# Side-chain replacements in a minibinder against NSCAC_1430

The target was the UPF0102 protein NSCAC_1430 from Candidatus Nitrosacidococcus tergens.

Target sequence: MNKNMNKGIQAEQLACDYLLAYGLSLIQRNYRCPYGEIDLIMEDRDSLIFIEVRYRTHNSFGSALESITTIKQHKIITTAQHYLHKMERIDKPCRFDAIGITPKQGGNSRIIWLVNAFQLN

Starting binder, 82 residues: MSPLEQALERIERRAIRLLSREFGISEERLRRALSGAELLDFVFQLGVPARVDPDDPASIRAFVRVHKENREAFLEYLRRMQ

Here is the predicted structure of the unmutated complex.
């Protein structure tokens, strides 16, 4: 039964489309494990890119990034490590990016892609 | 300081140096008014799609160019943040 996609799902799809158009390849969406979840796993030639998608209805993206707690960052990192182990890719270079996105009626969506928003310890 | 806060600080430091040169406003004045997060917020609210890599000088130059190309809006934003 088709209904309107909720805004979080819409934002994730738009982020994925933007990254594909930029030249990244999609590996997996919504990877989950007991430790947490990752919105998008993409690849750029030699690197895996773990991506947090932040849907925004406000004009603030950078301020919203400051609200991502150390606990949340750790959960994302631990989930990525689980993925790397499970898929036997532990030695592959990786990074963590964040995307803030607001779909915009009658215009371009607002998008900021912050590369290397945080890294493995 | 968290890795995310470190990335925002690198954006702040590197962009403010260029903004200071472009606008003739001291780095001290800019840093007192604006953080890296607030510089990102300015670009975000303009609706200009942007890819920002804190460690790529060309990326930082492109980020600052958005501010230069929207000079009046940026100066108003700066005034409000003082």
């Amino acid at each position: 039964m088709n209904k309107n996609m909720n805004k979080g799902i819409q934002a994730e799809q738009l982020a994925c489309d933007y990254l594909l158009a930029y030249g990244l390849s999609l590996i997996q969406r919504n990877y989950r494990c007991p430790y947490g979840e990752i919105d998008l796993i993409m690849e750029d030639r030699d690197s895996l890119i773990f991506i947090e998608v932040r849907y925004r209805t406000h004009n603030s993206f950078g301020s919203a990034l400051e609200s991502i707690t150390t606990i949340k960052q750790h959960k994302i990192i631990t989930t990525a490590q689980h993925y790397l182990h499970k898929m036997e890719r532990i030695d592959k270079p990786c990074r963590f990016d964040a995307i803030g996105i607001t779909p915009k009626q009658g215009g371009n969506s607002r998008i900021i892609w912050l590369v290397n928003a945080f890294q493995l310890n | 300081m968290s890795p995310l806060e470190q990335a925002l600080e690198r954006i702040e430091r590197r962009a403010i140096r260029l903004l200071s040169r472009e606008f003739g406003i001291s780095e001290e004045r800019l840093r007192r008014a604006l953080s890296g997060a607030e510089l990102l917020d300015f670009v975000f609210q303009l609706g200009v799609p942007a890819r920002v890599d804190p460690d790529d000088p060309a990326s930082i130059r492109a980020f600052v160019r958005v501010h230069k190309e929207n000079r009046e809006a940026f100066l108003e934003y700066l005034r409000r943040m003082q």

The site spanned the target's strand from R110 to L114, the loop following it, and a helical region around F61 and L65. The binder paired a short strand with the target's and laid its first and third helices alongside. All structures and binding outcomes here came from computation, not measurement.

Replacements always refer to the binder, and the residues they touch belong to the target.

## Trial 1

A7H, A37S and F44Q were applied to the starting design. A7 had grazed target N116 and A117, A37 had touched G62 and E66, and F44 had nestled among F61, G100, I101 and R110 to I112.

The variant was expected to be a much weaker binder and could not be reliably placed. Losing an aromatic ring from a largely nonpolar pocket was a plausible cause, though not isolated.

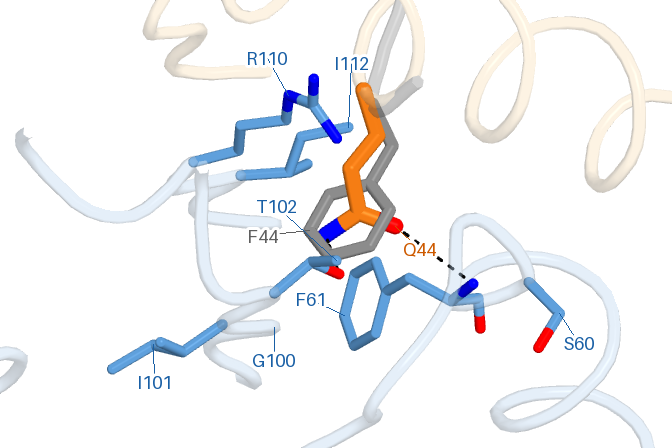
F44Q near target F61, G100 and I112, with the old side chain gray, the new one orange and target residues blue. Throughout, dashed lines are the polar contacts of just the one model drawn; the text goes by what most predictions agree on, which may be fewer bonds.

## Trial 2

This trial combined L4A, D41N, F44L and P54N. L4 had rested against target L65, I68 and A117, and P54 against L114. D41, beside the pocket-filling F44, had hydrogen-bonded to S63 and the backbone of F61 and G62.

Together they were predicted to impair binding severely, leaving no trustworthy pose. Shrinking nonpolar side chains and removing a charge may each have contributed.

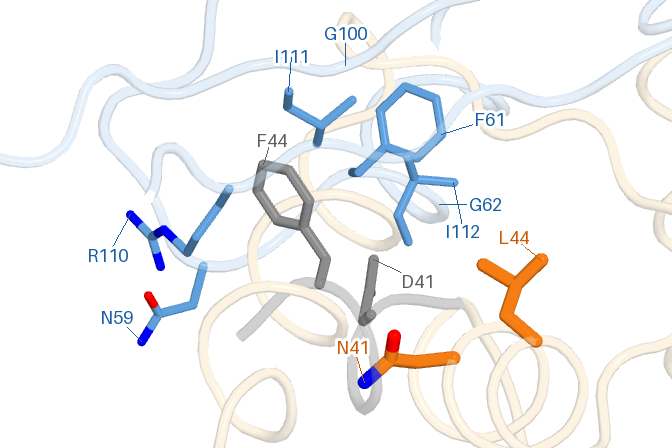
F44L and D41N, overlaid on the earlier pose, near target F61, G62 and I112.

## Trial 3

P3Q changed a proline at the start of the first helix that had touched target F118.

It was predicted to improve binding. Glutamine kept that contact and hydrogen-bonded to the backbone of Q119, which proline cannot do with its side chain. That bond probably explained the gain, and P3Q was carried forward.

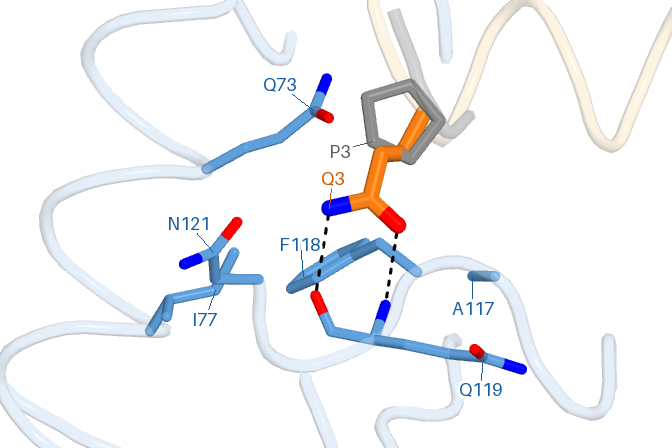
P3Q beside target F118 and Q119.

## Trial 4

Next came L4F, P49D and P54A. L4 had lain against target L65, I68 and A117, P49 had brushed Y18 and I111, and P54 had met L114.

A far weaker binder was expected. F4 touched L65 and L114 but left I68 and A117, and A54 made no lasting contact. D49 hydrogen-bonded to the I111 backbone, apparently too little compensation for the disturbed nonpolar fit.

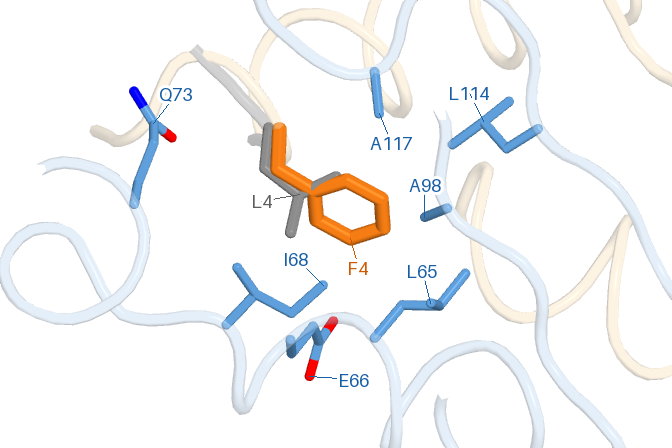
L4F among target L65, I68, L114 and A117.

## Trial 5

F44H put a smaller, more polar ring in the third helix, where phenylalanine had filled the pocket between target F61 and I112.

Predicted binding was impaired. Histidine hydrogen-bonded to the R110 backbone but lost contacts including G100, I101 and I111, suggesting that filling the pocket mattered more than this bond.

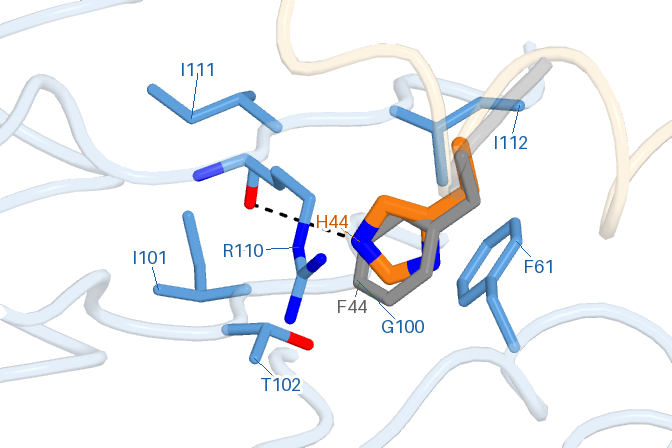
F44H near target F61, G100, R110 and I112.

## Trial 6

I11V, D41N, F44L and A50L were tried together. I11 had grazed target L114, D41 had bonded to S63 and the F61 and G62 backbone, F44 had occupied the pocket, and A50 had paired with I111 and W113.

The result was expected to be a weaker binder. L50 kept the pairing and added I112, but N41 lost the hydrogen bonds and L44 no longer reached G100 or I101. Aspartate's charge probably suited the backbone amides at the start of the target helix better than neutral asparagine.

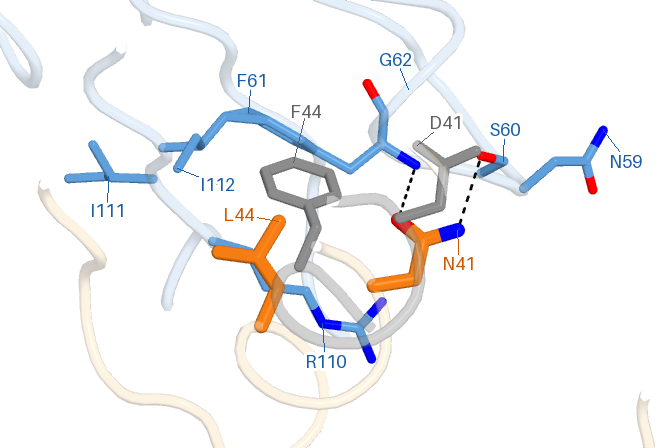
F44L and D41N near target F61, G62 and I112.

## Trial 7

S2L replaced a serine near the binder's N-terminus that had hydrogen-bonded to target Q73.

This was predicted to impair binding. Leucine leaned against T69 and T70, but its side chain could not hydrogen-bond, a likely drawback on this polar patch.

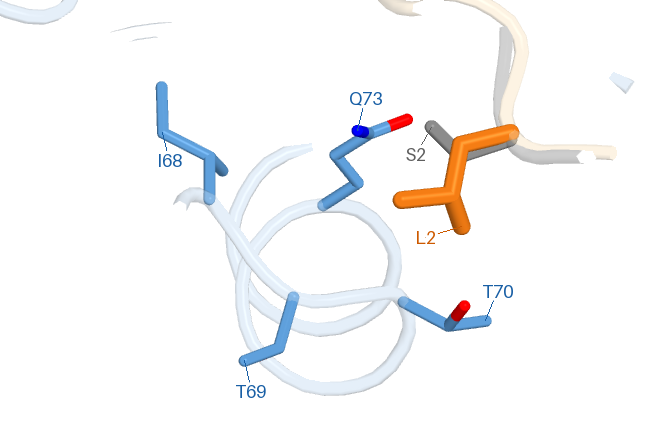
S2L near target T69, T70 and Q73.

## Trial 8

The replacements were L8I, A37R, F44Y and A50M. L8 had loosely touched target G62, L65 and L114, and A37 had met G62. F44 had sat in the pocket, and A50 had paired with I111 and W113.

The combination was expected to be a stronger binder and became the best design so far. Y44 retained the ring and added hydrogen bonds to T102 and the I101 and T102 backbone. R37 formed a salt bridge with E66, I8 settled against L65, and M50 preserved the pairing, although D41 lost its bond to S63. Tyrosine's hydroxyl offered an attractive explanation, but no replacement could be credited alone.

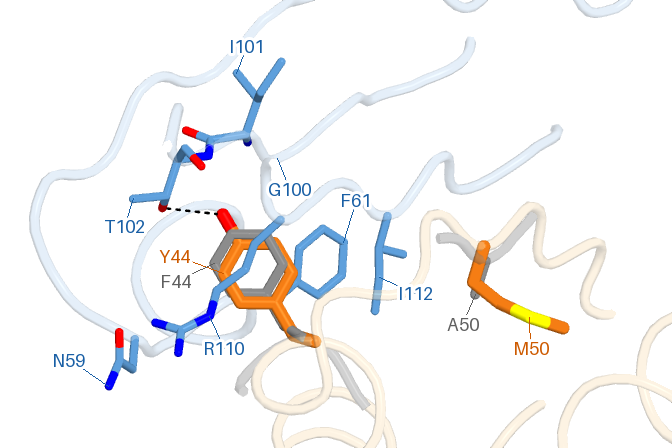
F44Y and A50M near target F61, I101, T102 and I112.

## Trial 9

L4V, V43K and G47S followed. L4 had contacted target L65, I68 and A117, V43 had touched I112, and G47 had skimmed N108 to R110.

They were predicted to impair binding sharply. V4 kept its neighbours and S47 bonded to R110, but K43 found no stable partner. The binder shifted, losing third-helix contacts with S60, F61 and G62. A charged lysine may have been ill suited to nonpolar I112.

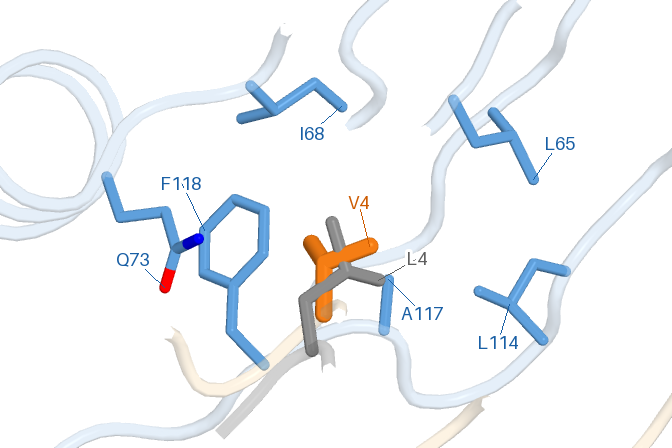
L4V among target L65, I68, A117 and F118.

## Trial 10

This trial joined R10S, Y44F and M50R. R10 had grazed target N116, Y44 had bonded to I101 and T102, and M50 had paired with I111 and W113.

The variant was expected to be a much weaker binder, with no dependable pose. Y44F removed the hydroxyl, but phenylalanine had been tolerated earlier, so the other replacements probably contributed.

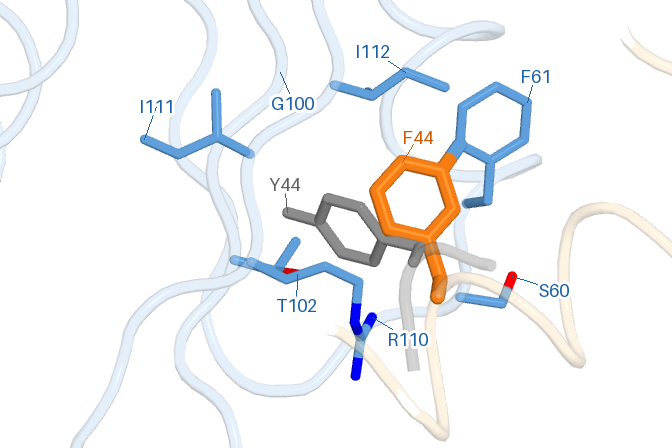
Y44F near target F61, G100 and T102.

## Trial 11

R37Q, P49Y, M50V and R51L mostly concerned the binder's strand and preceding loop. R37 had formed a salt bridge with target E66, P49 had touched Y18 and I111, and M50 had paired with the target strand. R51 had hydrogen-bonded to Y22 and lain against W113 and V115.

Binding was predicted to be greatly impaired, and the pose was uncertain. Losing both arginines' polar interactions may have mattered, but the effects could not be separated.

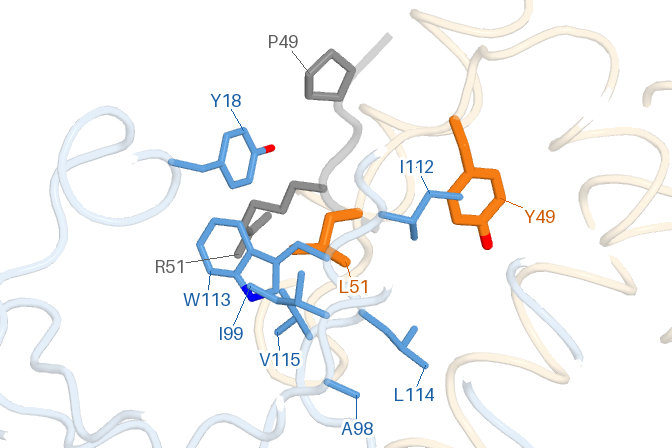
R51L and P49Y, overlaid on the earlier pose, near target Y18, W113 and V115.

## Trial 12

Q45R replaced a glutamine that had touched target N59 and hydrogen-bonded to its backbone.

Predicted binding was essentially unchanged. Arginine kept the contact without the bond, suggesting that this bond contributed little. Q45 stayed.

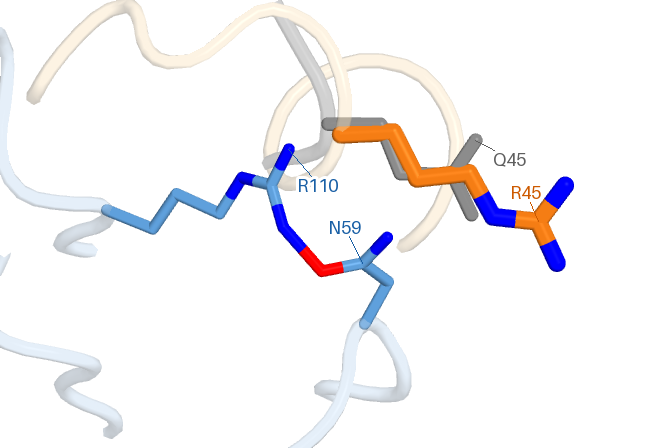
Q45R near target N59 and R110.

## Trial 13

Q45D, P49L, M50F and D53F were combined. Q45 had bonded to target N59, P49 had touched Y18 and I111, M50 had paired with I111 and W113, and D53 had met V115.

A far weaker binder was expected, and no convincing pose emerged. Bulkier groups around the strand might have disrupted pairing, but there were no contacts to confirm this.

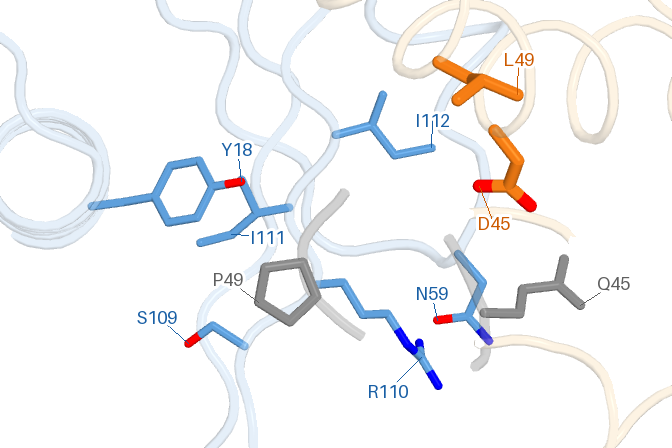
Q45D and P49L, overlaid on the earlier pose, near target Y18, N59 and I111.

## Trial 14

Here the replacements were S2D, G47A and H67F. S2 had by now only brushed target T70 and Q73, G47 had skimmed N108 to R110, and H67 had made no lasting target contact.

The set was predicted to improve binding, and all three were carried forward. D2 touched T70 and hydrogen-bonded to Q73, A47 met N108, and F67 stayed off the interface. The polar bond fitted the lesson of S2L, though its share of the gain was unknown.

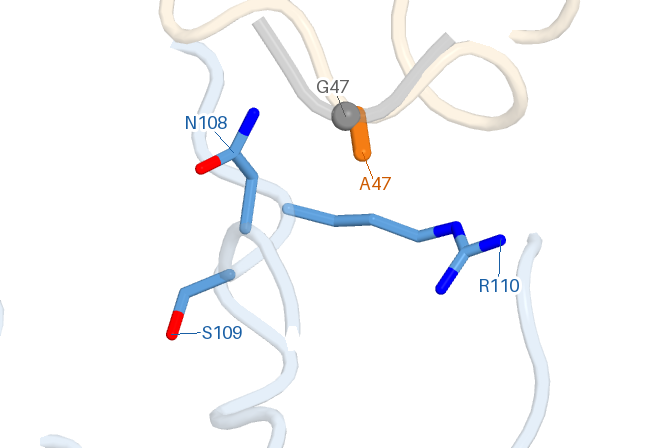
G47A beside target N108, S109 and R110.

## Trial 15

L4N, R10S, L40R and Y44R came next. L4 had lain against target L65, I68 and A117, R10 had grazed N116, L40 had touched F61 and I112, and Y44 had filled the pocket.

This design was expected to be a much weaker binder and could not be placed with confidence. Polar and charged groups probably fitted poorly against these nonpolar surfaces.

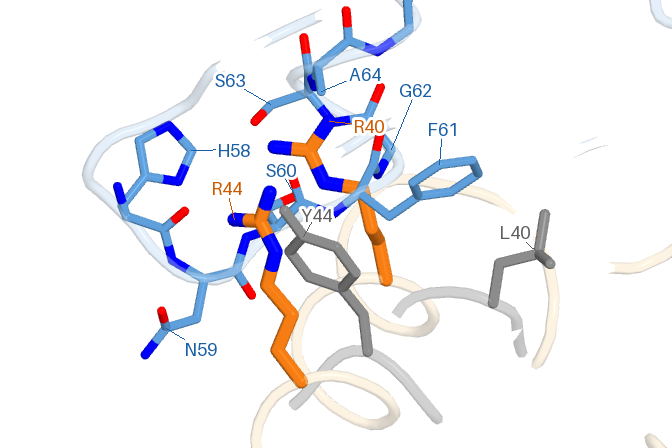
Y44R and L40R, overlaid on the earlier pose, near target S60, F61 and L65.

## Trial 16

Y44I, Q45K and V48Y clustered around the end of the third helix. Y44 had bonded to target I101 and T102, Q45 to N59 and R110, and V48 had brushed I111.

The predicted effect was a large impairment of binding. Y48 gained a hydrogen bond to K104, but K45 lost N59, and I44 touched only F61, R110 and I112. As with leucine and histidine, an underfilled pocket seemed a likely cost.

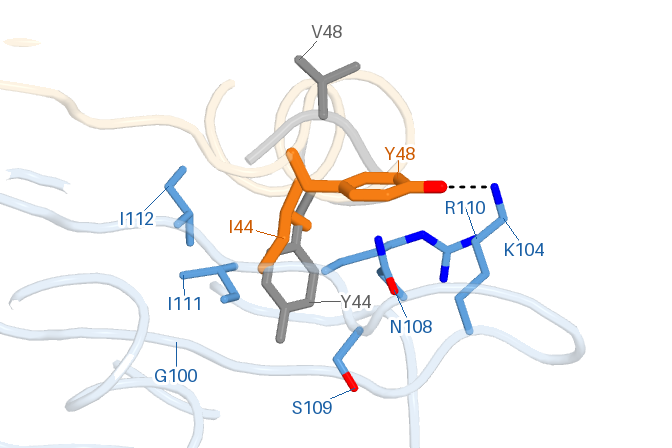
Y44I and V48Y near target K104, R110 and I112.

## Trial 17

This trial made L40A, V48L, P49I and D55R. L40 had contacted target F61 and I112, and P49 had met Y18 and I111. V48 and D55 had only grazed I111 and N116, respectively.

The variant was expected to be a far weaker binder, without a reliable pose. Lost bulk at 40 or lost proline rigidity at 49 could have been responsible.

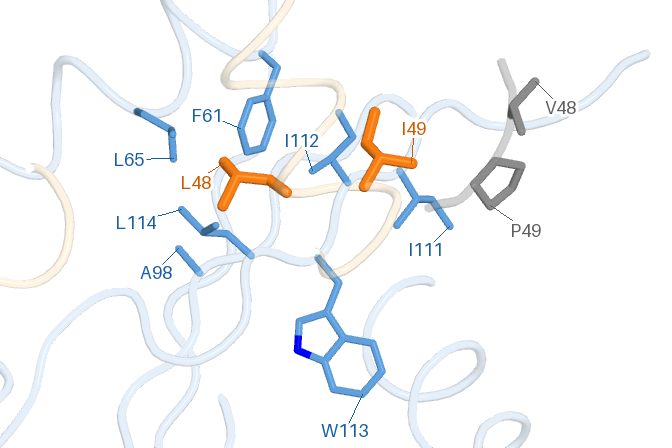
P49I and V48L, overlaid on the earlier pose, near target I111, I112 and W113.

## Trial 18

R37K exchanged one positive side chain for another. In the best design so far, R37 had touched target G62 and bonded to its backbone, without its earlier salt bridge.

Binding was predicted to stay about the same. Lysine gave up that bond but formed a salt bridge with E66, perhaps an even trade. R37 was retained.

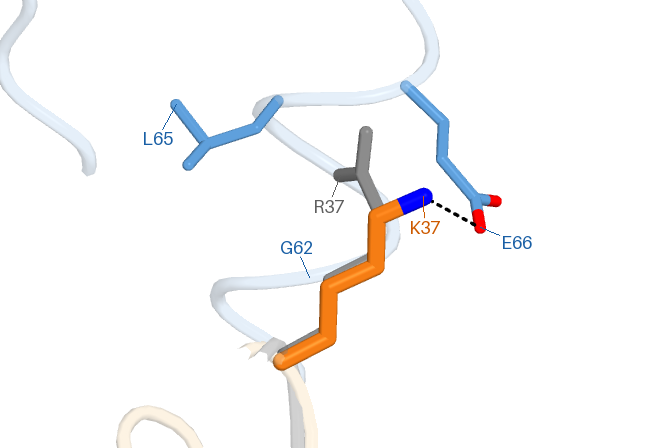
R37K near target G62, L65 and E66.

## What this target wants from a binder

The overall best design came from trial 14 and carried S2D, P3Q, L8I, A37R, F44Y, G47A, A50M and H67F. Its interface was modelled with confidence, and it was expected to be a much stronger binder than the start.

Final sequence: MDQLEQAIERIERRAIRLLSREFGISEERLRRALSGRELLDFVYQLAVPMRVDPDDPASIRAFVRVFKENREAFLEYLRRMQ

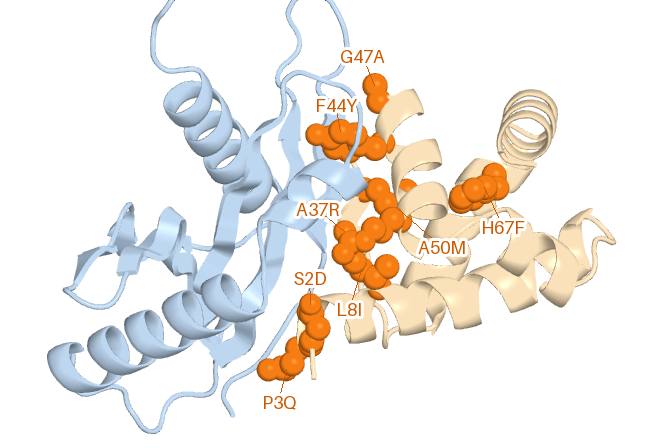
The final complex, with the target pale blue, the binder pale orange and side chains differing from the start as orange spheres.

The predictions favored a large aromatic side chain at binder position 44, between target F61 and I112, with tyrosine also bonding to I101 and T102. Around it, the best design kept nonpolar L40 and V43, and D41 against the target's F61 and G62 backbone. Binder residues 50 to 52 paired with target I111, W113 and V115, flanked by prolines at 49 and 54.

At the N-terminus, the predictions favored hydrogen-bonding side chains at 2 and 3, facing target Q73 and Q119, and leucine at 4 against L65, I68 and A117. Position 37 accepted arginine or lysine, and 45 accepted glutamine or arginine.

The clearest things to avoid were histidine at 44 and leucine at 2, each tested alone. Combined replacements also argued, less directly, against non-aromatic residues at 44, charges at 40 or 43, asparagine at 41, and replacing L4 or either flanking proline.